# Variants of a minibinder against a Corynebacterium DUF5318 protein

The target was a DUF5318 domain-containing protein from Corynebacterium.

Target sequence: MAYRNEVSYEWERAQHLRELRAGKLGPEEVCDADFFLRAAAEHHGVDMHKPCPVCGEEMRLTRWVYGDALKRRAGSARSEAEIAEIAAEGIEFTVHFVEVCPACRWNHLLRAATVYALG

Starting binder sequence: SRELRRQAKELLAEVARYLREEEGIDISALRRMNKDEFLGAFVDGVFQVFDMEVMAILNEAYNEVGDDEGFFELLQELLAEIEEEQ

In silico complex, binder last:
């Protein structure tokens, strides 16, 4: 499988962190990972070896799949291997890469990309 | 709320059926799991069975309870009800 049409959200992340430091955002507004996002990070995520910008604890990377052709699978967290399996079905879809802190519930979209099978 | 509890029970029954049929994990096994084991298996099942709108219902049920311990207790209570209805 391969990725294309990659979009970075690092500017938005930096802006939210600036607003948090300035007191324009409270921690409860950005440390708001819901149950499924946090559970995905704990059970299906991979270590990023990257400290949470709020609490300093180690974060997890999660991958979420979207697209009309995915039907009921849309909006679910998947491993890299599972994403490759879906792509091998000939489906083109979007993956969102989300960092999640299981300790304080900080979370942010980092990147979105289109996934497709080579061939 | 009472409607939300009913919806969560129906969705849990569907997840339990998936776990039994596809993973070989029956309700009695689910009821014997500790919190971390059960919530892990539950979340795995949810991602295989449901889309975002359905997961929003389950997130709302979680938010009414407020934490993992309470949610685990709620889901175990619902599992016992489902098992008894068989």
């Amino acid at each position: 499988m391969a990725y294309r049409n990659e979009v970075s959200y690092e500017w938005e992340r930096a802006q939210h962190l600036r607003e948090l430091r300035a007191g324009k955002l409270g921690p409860e507004e950005v440390c708001d990972a819901d149950f499924f996002l946090r559970a995905a990070a704990e059970h299906h995520g991979v270590d990023m070896h990257k400290p949470c910008p709020v609490c300093g604890e180690e974060m997890r990377l999660t991958r979420w799949v979207y697209g009309d052709a995915l039907k009921r699978r849309a909006g679910s967290a998947r491993s890299e291997a599972e994403i490759a399996e879906i792509a091998a079905e000939g489906i083109e879809f979007t993956v969102h890469f989300v960092e999640v802190c299981p300790a304080c519930r900080w979370n942010h979209l980092l990147r979105a990309a289109t996934v497709y099978a080579l061939g | 709320s009472r409607e939300l509890r009913r919806q969560a029970k129906e969705l849990l029954a569907e997840v339990a059926r998936y776990l039994r049929e596809e993973e070989g994990i029956d309700i009695s096994a689910l009821r014997r799991m500790n919190k971390d084991e059960f919530l892990g298996a539950f979340v795995d099942g949810v991602f295989q069975v449901f889309d975002m709108e359905v997961m929003a219902i389950l997130n709302e049920a979680y938010n009414e309870v407020g934490d993992d311990e309470g949610f685990f207790e709620l889901l175990q209570e619902l599992l016992a009800e489902i098992e008894e209805e068989q």

Nothing was measured in a lab: every structure and outcome was a computed prediction.

## Y62Q

Y62Q was annotated as roughly neutral for predicted affinity. Binder Y62, in helix 4, had rested against target F35 and hydrogen-bonded to target R38. Glutamine kept the F35 contact but lost the bond, while binder D68 also came to lie against F35. The bond was perhaps dispensable, or the added packing made up for it. The starting design remained the baseline, the best design so far and the parent of the next variant.

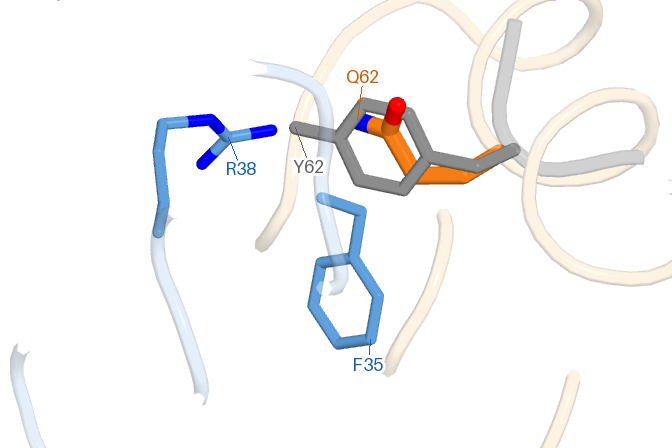
Binder Y62Q beside target F35 and R38, with the old side chain in gray, the new one in orange and target residues in blue. Dashes in these pictures mark polar contacts in a single prediction; the text goes by what most predictions agree on, which may be fewer bonds.

## D36S/D68E

Predicted binding by the D36S/D68E variant trailed that of the baseline. Binder D36, in helix 3, had only grazed target H43, whereas D68, in helix 5, had formed a salt bridge with target R38. The variant could not be placed reliably on the target. Glutamate keeps the charge but adds length, which might have disturbed the bridge, although neither mutation was tested alone.

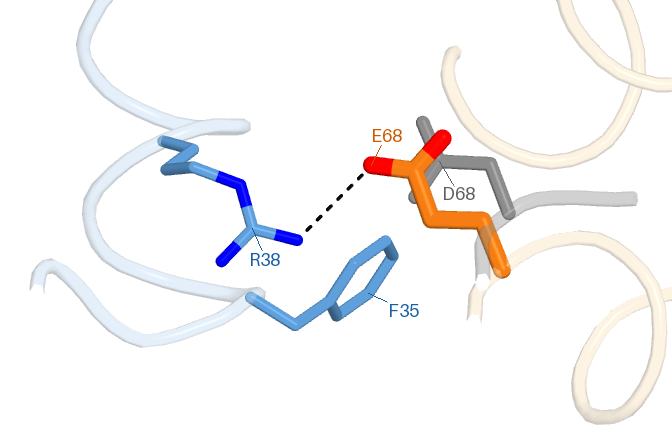
Binder D68E with target F35 and R38.

## G40Y/F50Q/N59Y

With G40Y/F50Q/N59Y, the complex was predicted to weaken greatly. Binder G40 in helix 3 and F50 in the following loop had lightly touched target H43 and R72, respectively. Binder N59, in helix 4, had been more engaged, lying against target D34 and F36 and hydrogen-bonding to D34 and the F35 backbone. No dependable arrangement emerged for the variant. Either tyrosine could have crowded the interface, but the cause remained unresolved.

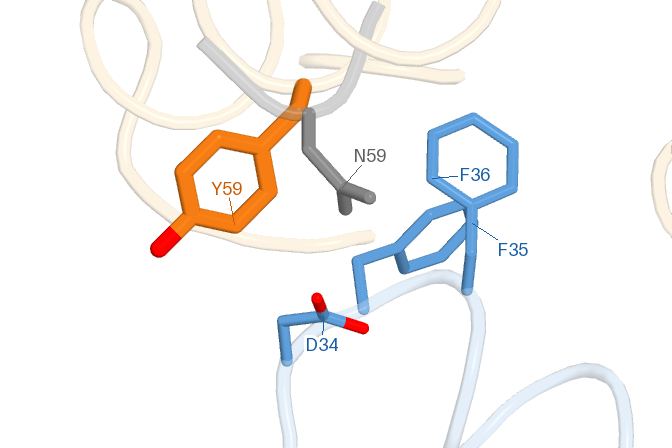
Binder N59Y with target D34, F35 and F36.

## D51F

D51F was evaluated for its effect on binding, and the prediction was strongly unfavorable. Binder D51, in the loop between helices 3 and 4, had leaned against target R72. With phenylalanine there, the binder's placement became uncertain. One reading was that this loop site could not comfortably hold a large ring in place of a small polar side chain.

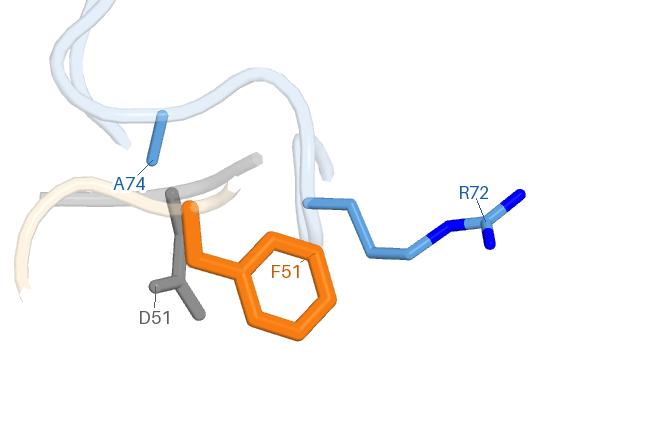
Binder D51F with target R72 and A74.

## Q48R/D51S/N59Q

Within the binder, Q48R/D51S/N59Q left predicted affinity about the same. In helix 3, binder R48 turned faint contacts into a salt bridge with target E82, but also brought positive charge near target R78. Binder S51 largely let go of target R72. Binder Q59 lost the hydrogen bond to target D34, yet packed against D34, F35 and F36 and bonded to the backbones of both phenylalanines. Gains and losses may have cancelled, and the baseline stood.

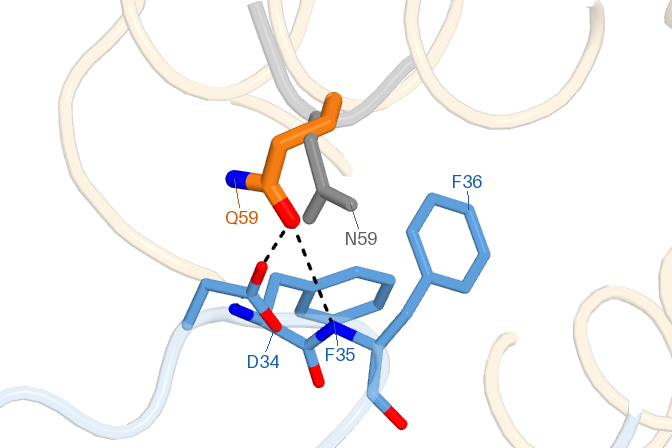
Binder N59Q with target D34, F35 and F36.

## D44Y/N59Q

The takeaway for D44Y/N59Q was that predicted binding improved. Binder Q59 again gave up the bond to target D34 while adding packing on F35 and a bond to the F36 backbone, plausibly because glutamine reaches farther than asparagine. In helix 3, binder D44 had packed against and hydrogen-bonded to target H44, whereas Y44 only brushed H44 and E82. Target H44 gained a backbone hydrogen bond with binder G40 and lost its contact with binder F47. Neither mutation could take sole credit, and both entered the new baseline.

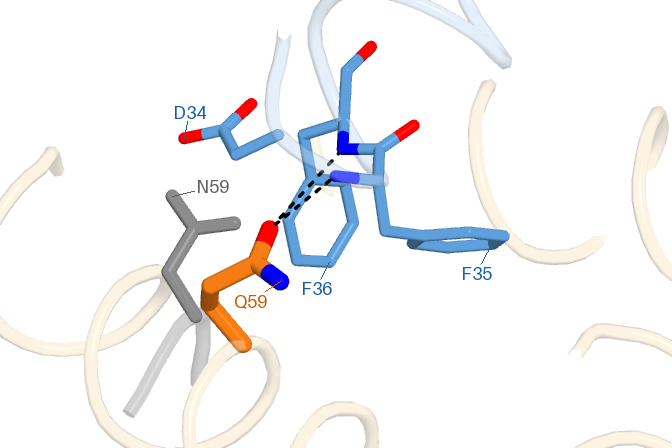
Binder N59Q alongside target D34, F35 and F36.

## V43T/D51P/F71Q

The computed annotation for V43T/D51P/F71Q was strongly affinity-reducing. Binder V43, in helix 3, had nestled against target F35, F36 and A39; threonine retained only F36 and added a hydrogen bond to target H44. Binder P51 lay against target R73, G75 and S76, and binder Q71, in helix 5, still met F35 as F71 had. Elsewhere, binder V46 lost target F36, and binder Q59 lost its hold on F35. Polar replacements probably suited this aromatic patch poorly, though proline could also have reshaped the loop.

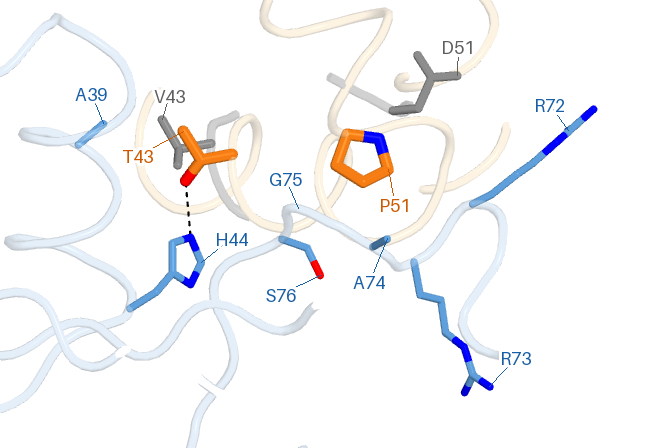
Binder V43T/D51P with target A39, H44 and the stretch from R72 to S76.

## D51Y/M52R

Modelled binding by D51Y/M52R fell far behind that of the baseline. Binder Y51 packed against target R72, which D51 only skimmed in this baseline. In helix 4, binder M52 had rested on target G75, but arginine made just glancing contacts with Y66, A74 and G75. The bond between binder G40 and target H44 also disappeared. The result echoed D51F, although M52R might have shared the blame.

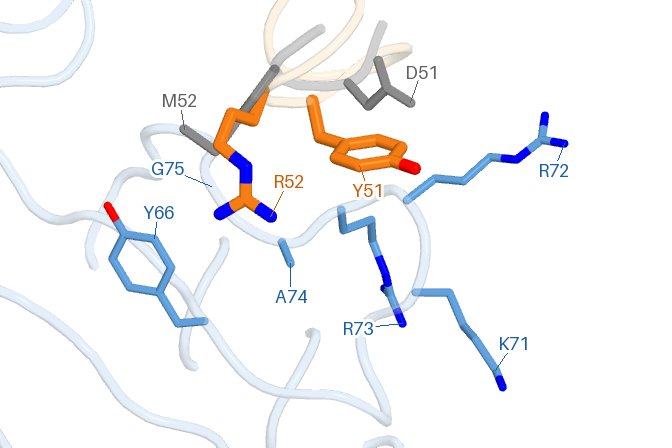
Binder D51Y/M52R with target Y66 and the stretch from K71 to G75.

## D51W

Owing to D51W, the complex was expected to weaken sharply. Binder W51 made fuller contact with target R72 than aspartate had, so the contacts did not explain the loss. Aromatic rings often pair well with arginine, yet every variant with one at binder position 51 had fared badly. Bulk in this loop may have cost more than the contact returned.

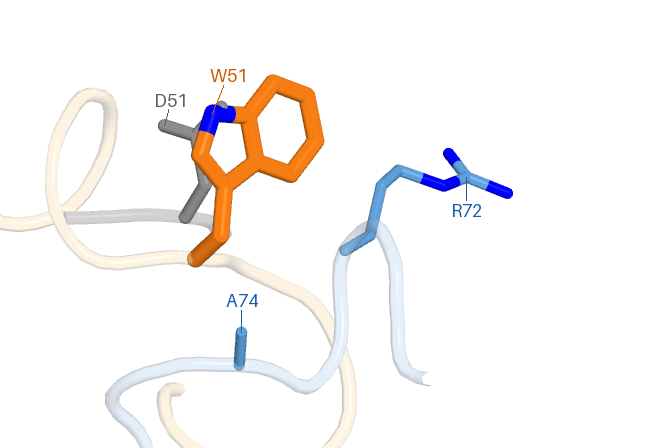
Binder D51W with target R72 and A74.

## F71V

When F71V was evaluated, the computed verdict on binding was highly unfavorable. Binder F71 had set its ring against target F35, and with valine no trustworthy model of the complex resulted. Valine is hydrophobic but much shorter, which suggested that this position needed reach and a broad surface, whether to cover F35 or to support the binder's own fold.

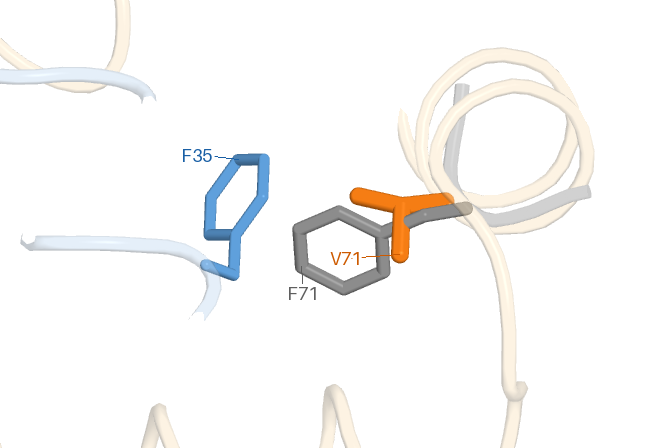
Binder F71V with target F35.

## F50L

Within the binder, F50L increased predicted affinity. Leucine at this loop position made only marginal contact with target R72, just as phenylalanine had, but nearby binder M52 gained packing against target A74. The benefit therefore seemed indirect: a smaller side chain that was still hydrophobic may have let the loop settle better. F50L joined D44Y/N59Q in the baseline.

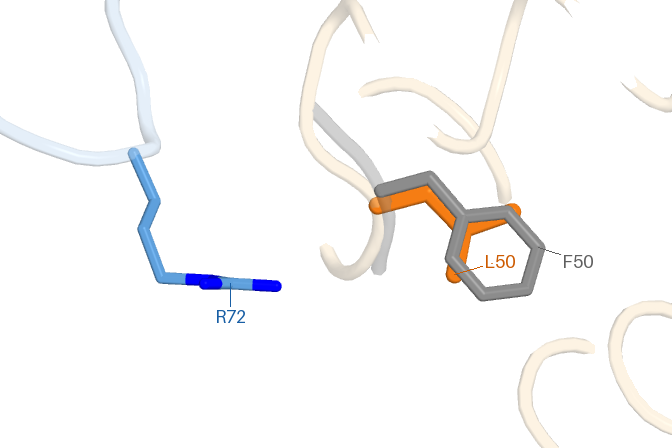
Binder F50L with target R72.

## F47A

For F47A, the upshot was that modelled binding deteriorated severely. Binder F47, in helix 3, had sat among target F36, A40, W64, S76 and A77, with a backbone hydrogen bond to R78. Alanine scarcely reached S76 and R78. Removing the ring probably left a largely hydrophobic hollow unfilled, marking F47 as an anchor.

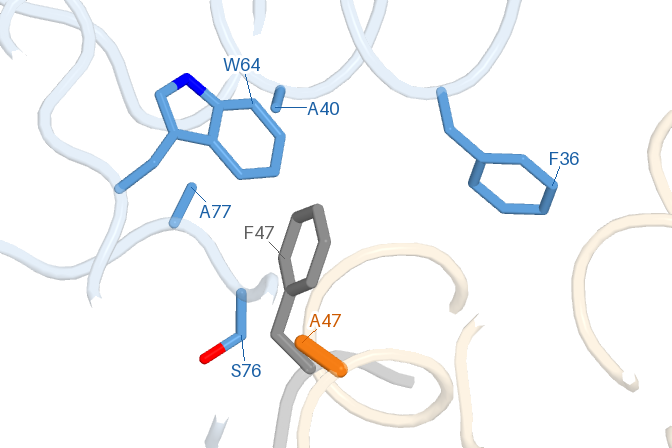
Binder F47A with target F36, A40, W64, S76 and A77.

## V46A/Y62R/D68N

V46A/Y62R/D68N was annotated as greatly reducing predicted affinity. Shortening binder V46, in helix 3, nearly removed its contact with target F36. Binder R62 still met target F35 but placed a positive charge beside R38, while binder N68 touched F35 and could no longer form the R38 salt bridge. Binder F42 and F47 also lost packing on target F36 and A40, respectively. Thinner packing and charge repulsion were both plausible causes, and this variant could not separate them.

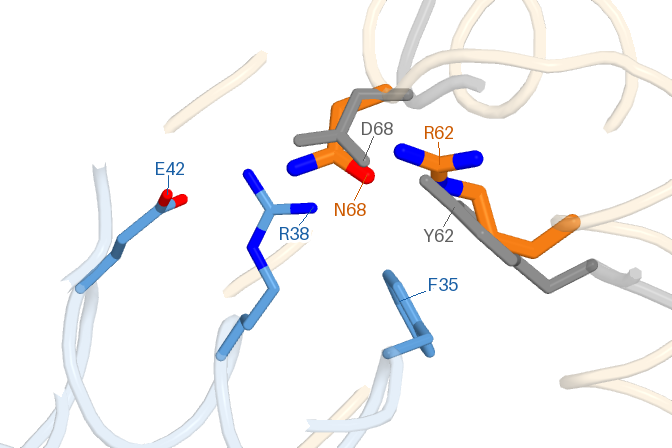
Binder Y62R/D68N with target F35, R38 and E42.

## L39M

Expected binding by the L39M variant fell short of the baseline. Binder L39, in helix 3, had lain against target H43, and methionine reached target F35 as well. Binder F47 regained target H44, but binder V43 lost target F36, and binder G40 lost its bond to H44. The longer side chain may have gained its contact at the expense of better ones nearby.

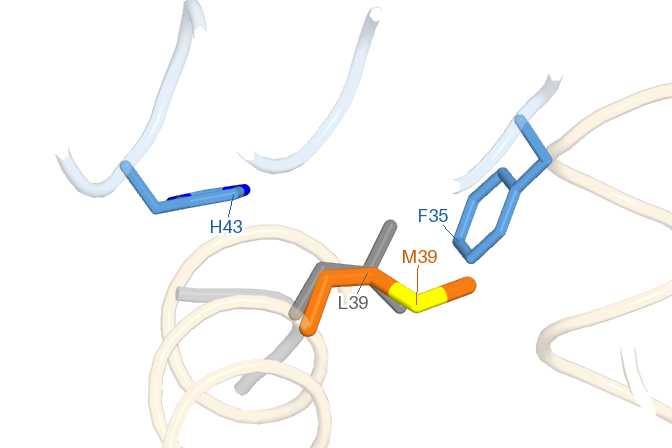
Binder L39M with target F35 and H43.

## M55R

Owing to M55R, the complex was predicted to strengthen. Binder M55, in helix 4, had rested against target F36. Arginine preserved that contact and added a hydrogen bond to the backbone of target G75, although binder M52 lost target A74. Arginine likely suited the site because its hydrocarbon stem could cover a ring while its tip donated a bond to a backbone carbonyl. M55R was carried into the baseline.

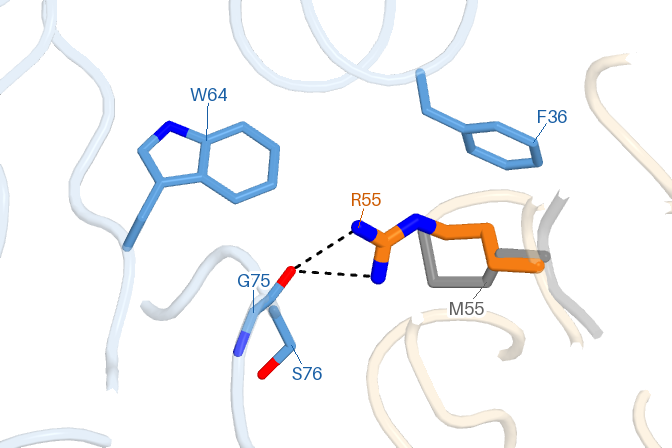
Binder M55R with target F36, W64, G75 and S76.

## V43I/F47I/L50A

The predicted effect of V43I/F47I/L50A on binding was judged very unfavorable. Binder I43 extended its contacts beyond target F35 and F36 to A39, A40 and H44. Binder I47, however, kept only target F36 and A77, and binder A50 stayed at the fringe of target R72. Binder R55 exchanged its bond to target G75 for a salt bridge with D34. Given F47A, loss of the ring was the leading suspect, though the other mutations could have contributed.

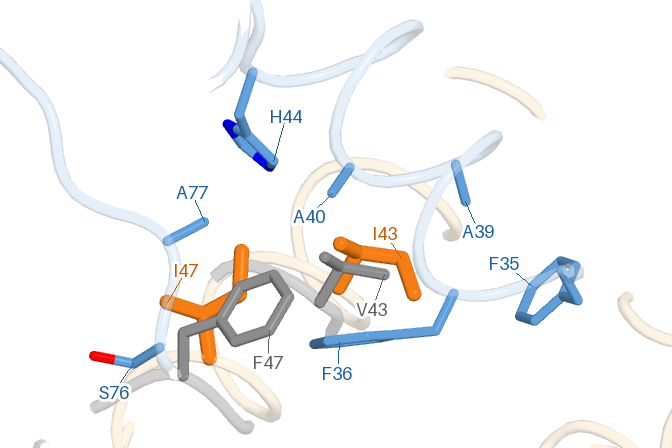
Binder V43I/F47I with target F35, F36, A39, A40, H44, S76 and A77.

## R55I

The binder's R55I mutation sharply decreased its computed affinity. Isoleucine still lay against target F36 but could not make arginine's hydrogen bond to target G75. Binder G40 also lost its bond to target H44, while binder L39 and V43 gained packing on target F35 and A39, respectively. Methionine, arginine and isoleucine had all touched F36, so arginine's advantage probably came from its reach and polar tip.

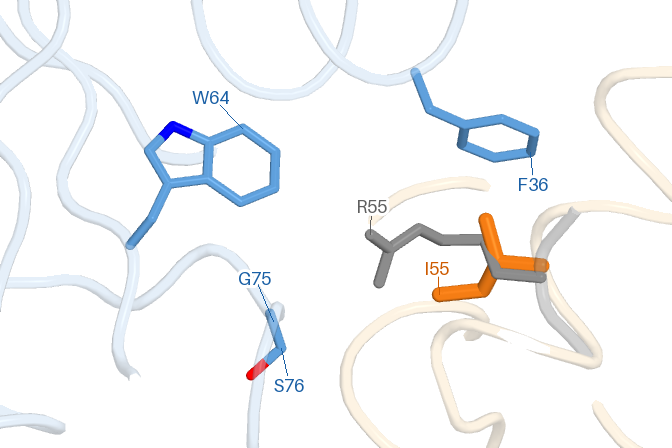
Binder R55I with target F36, W64, G75 and S76.

## V49A/D51A/V54E

The takeaway for V49A/D51A/V54E was an improvement in expected binding. Binder A49, at the end of helix 3, kept a backbone hydrogen bond with target R72, and binder A51 maintained the packing against it. In helix 4, binder V54 had made no consistent target contact, whereas E54 formed a salt bridge with R72. Binder V43 and Y44 also gained packing on target A39 and H44, respectively. The new charge pair offered a likely explanation, but no variant isolated it. All three mutations were kept.

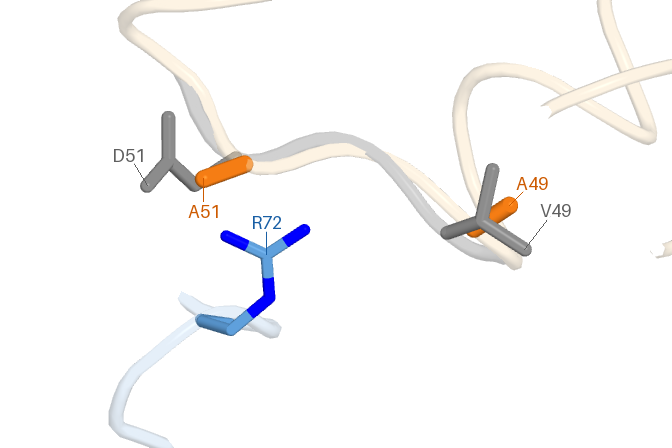
Binder V49A/D51A with target R72.

## The best design

The best design carried D44Y/V49A/F50L/D51A/V54E/M55R/N59Q. Its predicted binding ranked far above that of the start, and its interface was modelled with confidence.

Final binder sequence: SRELRRQAKELLAEVARYLREEEGIDISALRRMNKDEFLGAFVYGVFQALAMEERAILQEAYNEVGDDEGFFELLQELLAEIEEEQ

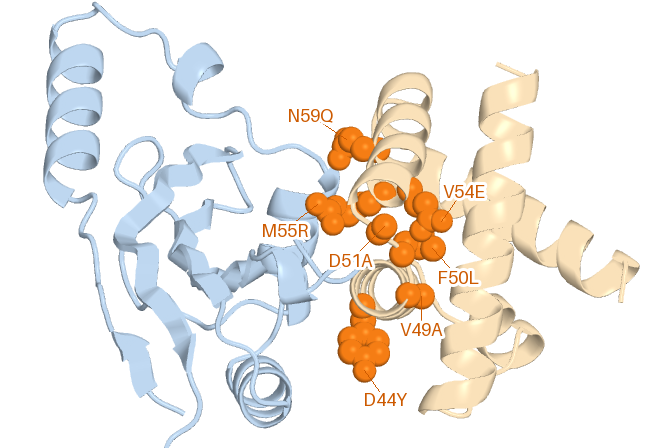
The whole final complex, with the target in pale blue, the binder in pale orange and side chains that differ from the start as orange spheres.

## What this target wants from a binder

The predictions favored thorough hydrophobic coverage of target F35 and F36. The clearest needs were phenylalanine at binder position 47, beside target F36 and W64, and phenylalanine at binder position 71, against F35. Binder F42, V43, V46, L58 and Y62 completed that surface, and leucine was preferred to methionine at position 39.

Around this center, the predictions favored long polar side chains that could both pack and bond to the target's backbone: arginine at binder position 55 and, with evidence only from combinations, glutamine at 59. In the best design, acidic residues met the target's arginines, with binder D68 facing R38, and binder E54 and E14, from helix 1, facing R72. The binder's loop did best with leucine at 50 and a small residue at 51.

The predictions argued against aromatic bulk at binder position 51, smaller replacements for F47 or F71, and a purely hydrophobic residue at 55. Less directly, they discouraged polar replacement of binder V43 and positive charge beside target R38. Throughout, they favored keeping the aromatic center covered while adding well-matched polar contacts at its rim.